# Reshaping a nanobody against a bacterial DUF968 protein

Let's begin with the surface that the nanobody covered: neighbouring helices and the loops at their ends, where a small hydrophobic patch lay among polar and charged side chains. The target was a bacterial DUF968 domain-containing protein, possibly just one domain of it. Every structure and outcome here came from prediction, and no binding was measured in the laboratory.

Target: MTKAEREHLSRVVALGCIVCRQLGHGETPAELHHVRSGRGIAQRADNFSVIPLCHQHHRNGGHGVAIHAGRQTWEQIFGAELELLQTNLELGGSA

Starting nanobody: QVQLQESGGGLVQAGGSLRLSCAASGNTSGLNSMGWYRQAPGKEREFVAAIFRSGYPDYADSVKGRFTISRDNAKNTVYLQMNSLKPEDTAVYYCASNGQKYWGQGTQVTVSS

Modelled complex:
């Protein structure tokens, strides 16, 4: 992992879970979720295409709450991965 | 470029109701969350309610059961129905979108005892 990748990942998690933040919950500790939209099964994850999700919204919250429990339903509720990627970059990079 | 315009503020007696509206205009295709924050004199701005494009809502504990957020995606407008108003609800109410990226100018709500 390059220095640029490590610095990017640190900036991504600094704002906390992007879902919780959009709901006004403040900064909820986040895990890194590599965006899968537009990628094939064999494609490598891109360390610049990550969104921060708390444990509940990432893996633990079940169908309609955690993205890993059903991405399509999750995206219908909270927004597309690529939309949230852009939103997080804009929030984190805003001066 | 998104503009947010609030309306519906005013003076109301305690126990009364008001309905705030926030209309978004400009390049609105990327809007996802919309919501309301408020700031009373001498206090920090605080979260009130938010709603995703899907209709999924959330509320601050202090307003649950009294305030209802709703949304008309065709009009790019979000509403806040405020019932059982208290003097403590007196504040400037701001519309915000996409995790606080865009802000309106604010509308005053004053609740008299």

Numbering ran sequentially along each chain, without an antibody scheme. The target's Leu23, Ile77 and Phe78 formed the patch, covered mainly by the nanobody's CDR2 loop. Mutated residues always belong to the nanobody, and their partners to the target. Each design was compared with the best so far, which we'll call the baseline.

## Asn32Tyr, Asp58His and Gly99Leu

In CDR1, Asn32 hydrogen-bonded to the backbone of the target's Phe78. Asp58 in CDR2 bonded to His25, and Gly99 in CDR3 grazed Arg21, Gln22 and Leu91.

This design ranked far worse, with no reliable binding pose. Three larger side chains may have crowded the interface, though we can't single one out.

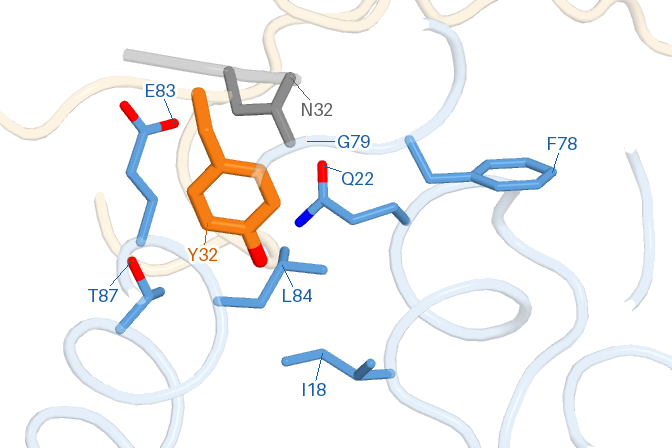
Asn32Tyr near the target's Gln22, Phe78 and Leu84, with the old side chain gray, the new one orange and target residues blue. Each close-up shows one of several predicted models, with close polar atoms joined by dashes; the text follows the consensus of the predictions, so the two can differ.

## Asn32Tyr, Tyr56Arg, Asp58His and Gly99Leu

The same mutations were joined by one at Tyr56, whose ring rested on Leu23, Ile77 and Phe78.

Again the design ranked far below the baseline, and its placement was uncertain. Arginine seemed a poor match for a hydrophobic patch, but the other three mutations had fared badly without it.

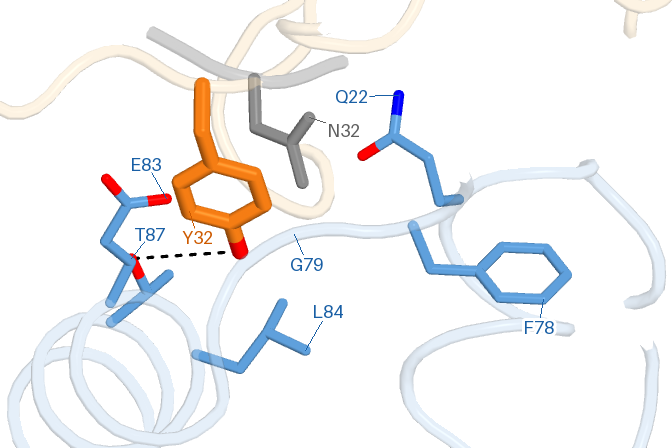
Asn32Tyr with the target's Gln22, Phe78 and Glu83.

## Gly30Ser, Asn32Tyr and Ser33Thr

These mutations all fell in CDR1. Gly30 had no lasting partner, Asn32 held the Phe78 backbone, and Ser33 sat against Gln22, hydrogen-bonding to it.

The combination was expected to hurt badly. No dependable pose emerged, perhaps because this close polar contact had little room for a ring or an extra methyl group.

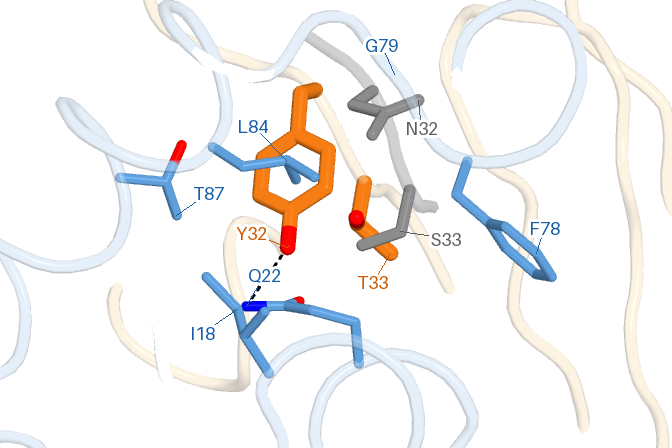
Asn32Tyr and Ser33Thr near the target's Gln22 and Phe78.

## Ser33Arg, Phe52Gly, Asn98Leu and Gly99Leu

Ser33 bonded to Gln22, while Phe52 in CDR2 lay across Gln22, Leu23 and Phe78. Asn98 and Gly99 only brushed the target, around Gln22 and Leu91.

The result ranked far worse and could not be placed with confidence. Removing the central phenyl ring plausibly left a hole, although the three enlarged residues could also have interfered.

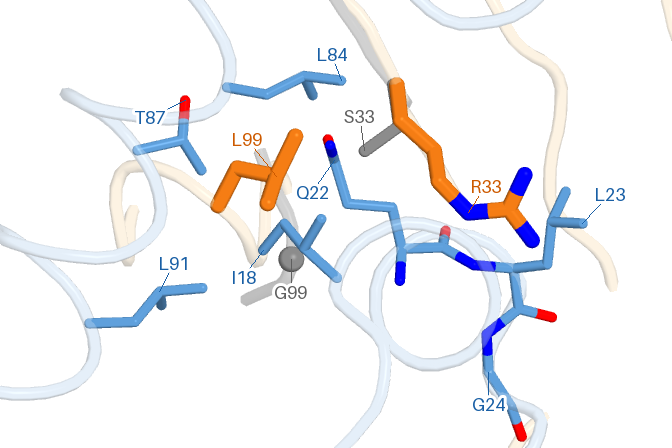
Ser33Arg and Gly99Leu, laid onto the earlier design's pose, near the target's Gln22 and Leu91.

## Asn32Tyr, Tyr56Arg and Asp58His

This design kept Gly99 but replaced the residues touching the Phe78 backbone, the hydrophobic patch and His25, respectively.

It too ranked far worse, without a trustworthy pose. Asn32Tyr was a recurring suspect, but it was never tested alone.

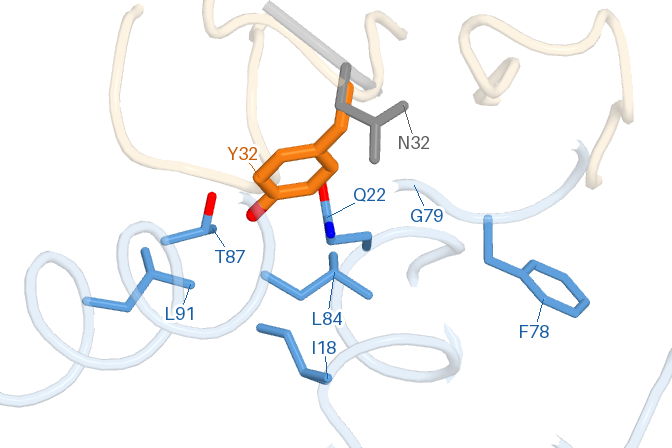
Asn32Tyr, laid onto the earlier design's pose, beside the target's Gln22 and Phe78.

## Ala50Val, Pro57Thr and Asp58Tyr

In CDR2, Ala50 touched Leu23, Pro57 had no steady partner, and Asp58 hydrogen-bonded to His25.

This design ranked better and became the baseline, carrying all three mutations forward. Val50 stayed against Leu23, Thr57 remained out of contact, and Tyr58 leaned on Leu23 and His25. Elsewhere, the nanobody's Lys101 gained contact with Leu91. A less charged, more hydrophobic setting for Leu23 may have helped, but no single mutation could take the credit.

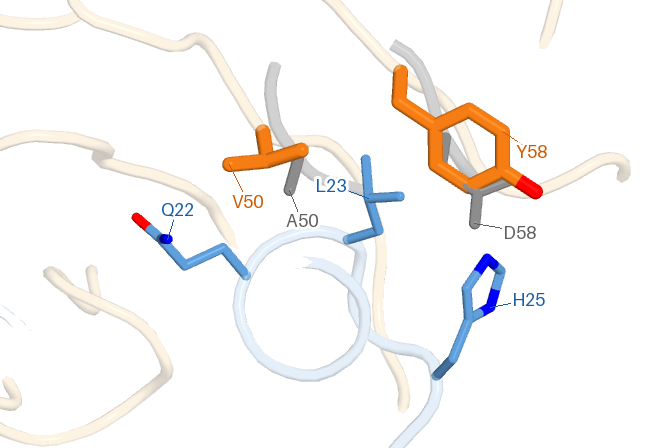
Asp58Tyr and Ala50Val beside the target's Leu23 and His25.

## Phe52Met, Tyr58Trp, Gly99Asp and Gln100Asn

Phe52 covered Gln22, Leu23 and Phe78, and Tyr58 met Leu23 and His25. In CDR3, Gly99's backbone bonded to Arg21, while Gln100 bonded to that arginine's backbone.

Together, these mutations were expected to hurt greatly, and the pose became unreliable. Flexible methionine may have replaced the flat ring poorly, or aspartate may have strained a backbone suited to glycine.

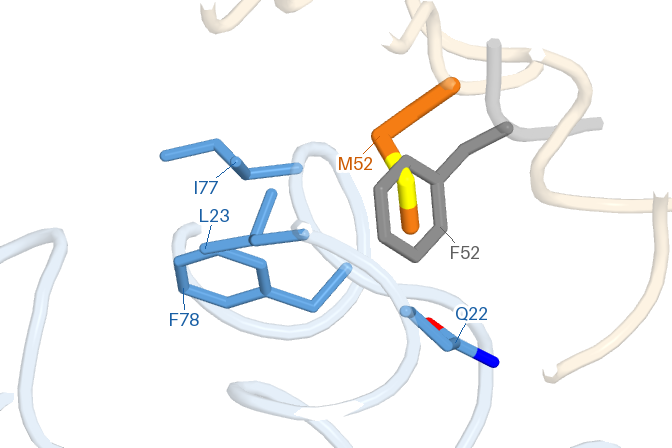
Phe52Met among the target's Gln22, Leu23, Ile77 and Phe78.

## Gln100Arg

Here only Gln100 changed, the residue hydrogen-bonded to the backbone of the target's Arg21.

That was enough to rank far worse, with no convincing pose. A long, positive side chain beside another arginine probably brought repulsion, crowding or both.

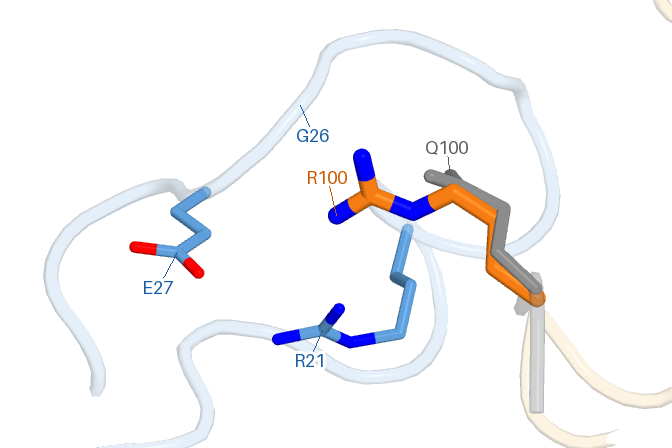
Gln100Arg near the target's Arg21 and Glu27.

## Arg53Lys

Arg53, in CDR2, formed a salt bridge with the target's Glu83.

The ranking was essentially unchanged, and the baseline kept arginine. Lysine made the same bridge, suggesting that either positive side chain could serve.

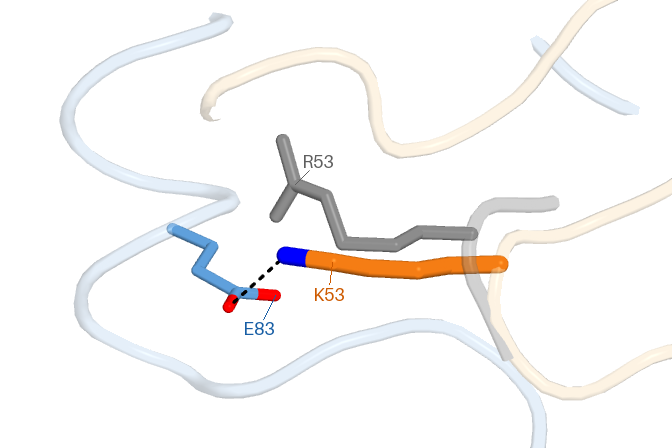
Arg53Lys with the target's Glu83.

## Ser33Asp, Phe52Arg and Tyr102Ser

Ser33 and Phe52 both touched Gln22, with Phe52 also reaching Leu23 and Phe78. Tyr102, in CDR3, had no consistent contact.

The design fell far down the ranking and lacked a credible pose. Burying charges against this uncharged surface would probably have been costly, since they would have had to shed water.

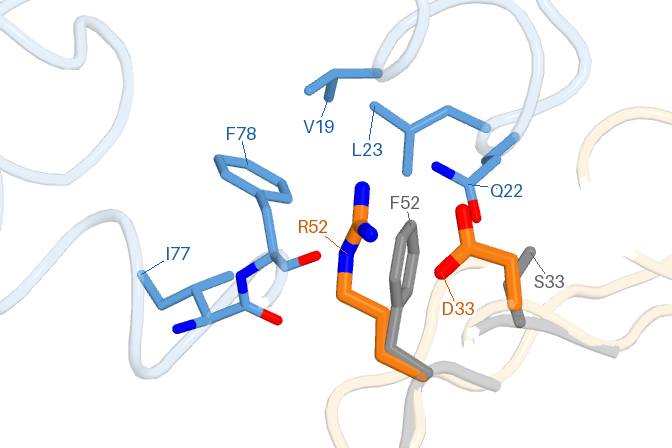
Phe52Arg and Ser33Asp, laid onto the earlier design's pose, near the target's Gln22, Leu23 and Phe78.

## Asn98Tyr

In this baseline, Asn98 of CDR3 nestled against Thr87 and hydrogen-bonded to Glu90.

Tyrosine here was expected to hurt severely, leaving the nanobody's position unresolved. The likely reason was that a bulky ring could not fit where the compact amide had made its bond.

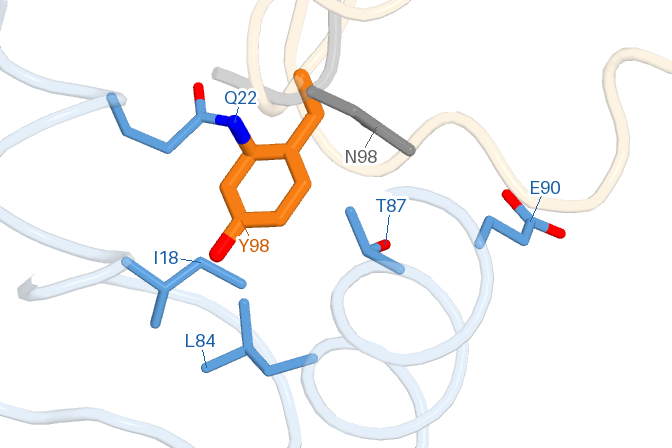
Asn98Tyr near the target's Thr87 and Glu90.

## Tyr58Ser

This mutation removed the ring that lay against Leu23 and His25.

The design ranked about level with the baseline, which retained tyrosine. Serine only skimmed those residues, while the nanobody's Tyr56 regained contact with Leu23, possibly compensating. So the ring at 58 appeared dispensable, and the earlier gain may have owed more to losing aspartate, or to Val50 or Thr57.

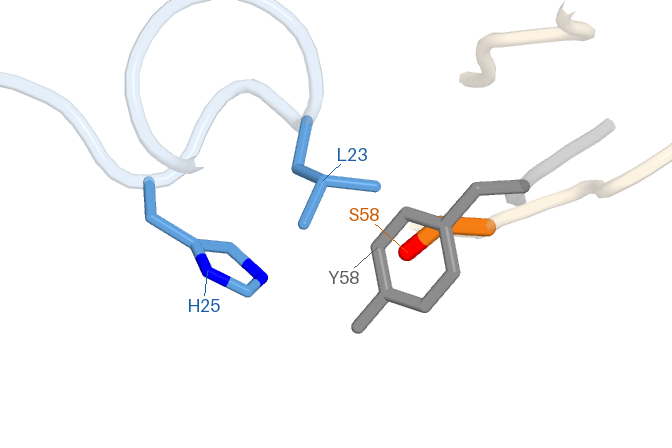
Tyr58Ser beside the target's Leu23 and His25.

## Ser33Ile, Tyr56Ile, Lys101Arg and Tyr102Phe

Ser33 bonded to Gln22, and Tyr56 rested on Ile77. Lys101 lay along Glu90 and Leu91, bonding to the Glu90 backbone, while Tyr102 had no regular partner.

This set ranked much worse, and no pose could be trusted. Isoleucine could not supply serine's side-chain hydrogen bond, which was one possible cause among several.

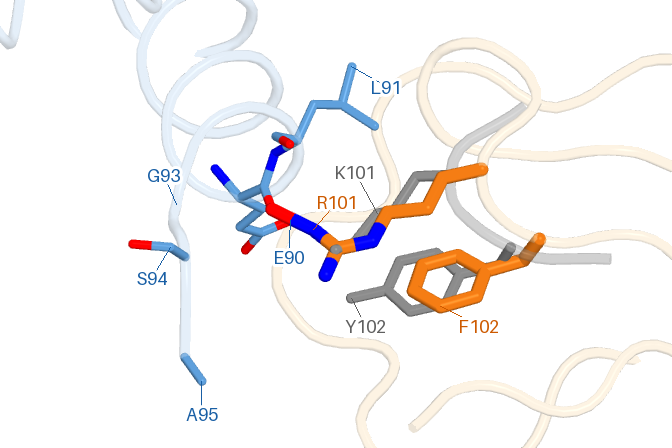
Lys101Arg and Tyr102Phe near the target's Glu90, Leu91 and Ser94.

## Gly30Asn

By now, Gly30 in CDR1 lightly brushed Thr87 and Glu90.

The mutation was expected to help, and it entered the baseline. Asn30 settled against Gln86 and hydrogen-bonded to Thr87. A modest polar side chain apparently reached a part of the helix that glycine had left unused.

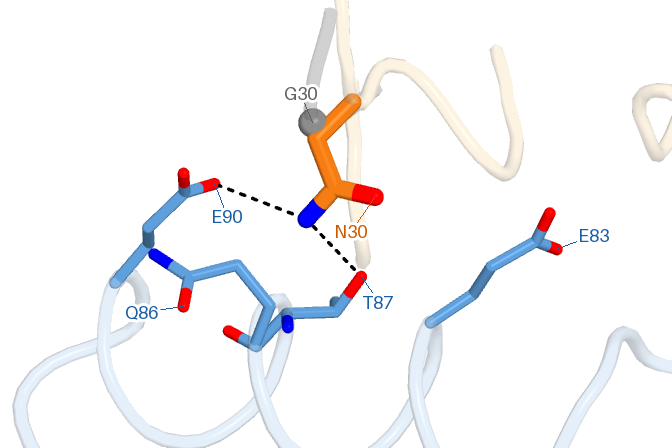
Gly30Asn beside the target's Gln86, Thr87 and Glu90.

## Asn27Asp, Leu31Ile, Gln100Asn and Lys101Arg

Neither Asn27 nor Leu31, in CDR1, touched the target consistently. Gln100 bonded to the Arg21 backbone, and Lys101 held Glu90 and Leu91.

The design ranked better, so all four mutations were carried forward. Asn100 both bonded to Arg21 and lay against it, while Arg101 kept contact with Glu90 but lost the backbone bond and Leu91. Asp27 and Ile31 stayed clear. The shorter amide may have fitted Arg21 more snugly, but these contacts did not fully explain the gain. Both CDR3 mutations had appeared in far worse designs, so context evidently mattered.

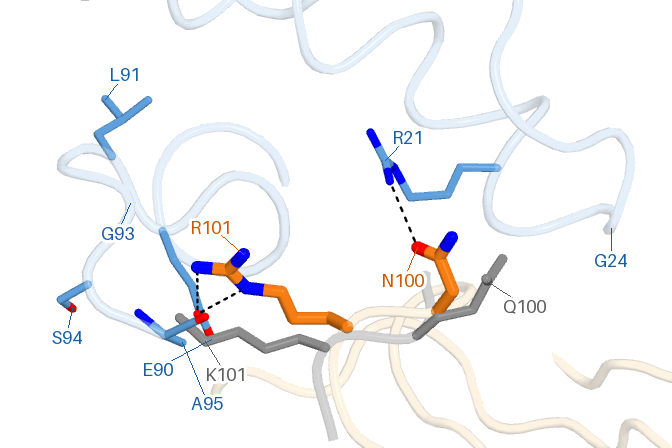
Lys101Arg and Gln100Asn with the target's Arg21, Glu90 and Leu91.

## Asn32Leu, Ser33Arg and Asn100Asp

Asn32 now bonded to both Gln22 and the Phe78 backbone, and touched Leu84. Ser33 also bonded to Gln22, and Asn100 held Arg21.

This design ranked far worse, with no settled pose, and the baseline stood. Aspartate might have paired with Arg21, but disrupting the CDR1 hydrogen bonds could have outweighed any benefit.

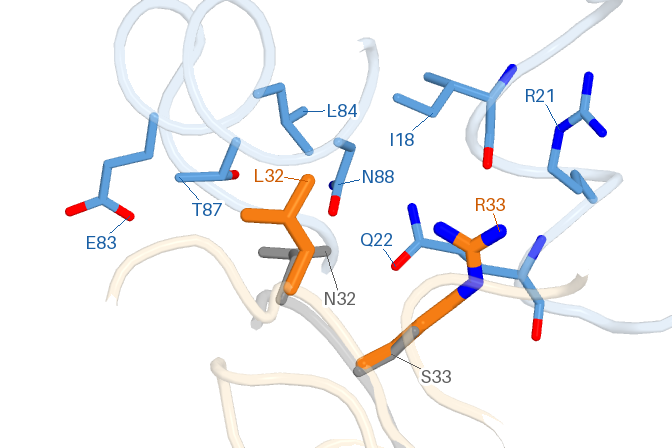
Asn32Leu and Ser33Arg, laid onto the earlier design's pose, near the target's Gln22 and Leu84.

## The overall best design

The best design combined Asn27Asp, Gly30Asn, Leu31Ile, Ala50Val, Pro57Thr, Asp58Tyr, Gln100Asn and Lys101Arg. It ranked far better than the starting nanobody, with a moderately confident predicted interface.

Final nanobody: QVQLQESGGGLVQAGGSLRLSCAASGDTSNINSMGWYRQAPGKEREFVAVIFRSGYTYYADSVKGRFTISRDNAKNTVYLQMNSLKPEDTAVYYCASNGNRYWGQGTQVTVSS

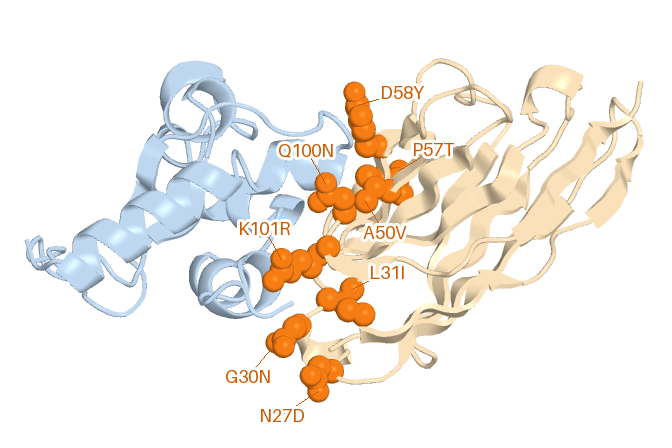
The final complex, with the target pale blue, the nanobody pale orange and side chains differing from the start as orange spheres.

## What this target wanted from a binder

The predictions favored hydrophobic cover for the target's Leu23, Ile77 and Phe78, supplied by the nanobody's framework Phe47 together with Val50, Phe52 and Tyr56. Position 58 accepted tyrosine or serine.

Around that centre, they favored compact polar residues: Asn32 and Ser33 for Gln22 and the Phe78 backbone, Ser54 for the Gln76 and Ile77 backbone, and a neutral amide at 100 for Arg21. Asn30 was expected to help, though its contacts were not prominent in the final model. Position 53 took either arginine or lysine opposite Glu83, and a long positive side chain at 101 lay along Glu90.

The clearest things to avoid were tyrosine at 98 and arginine at 100, each strongly disfavored alone. Every design that altered Asn32, Ser33, Phe52, Tyr56 or Gly99 also ranked far worse. Those mutations always came with others, so the predictions favored preserving these residues without showing that each was essential.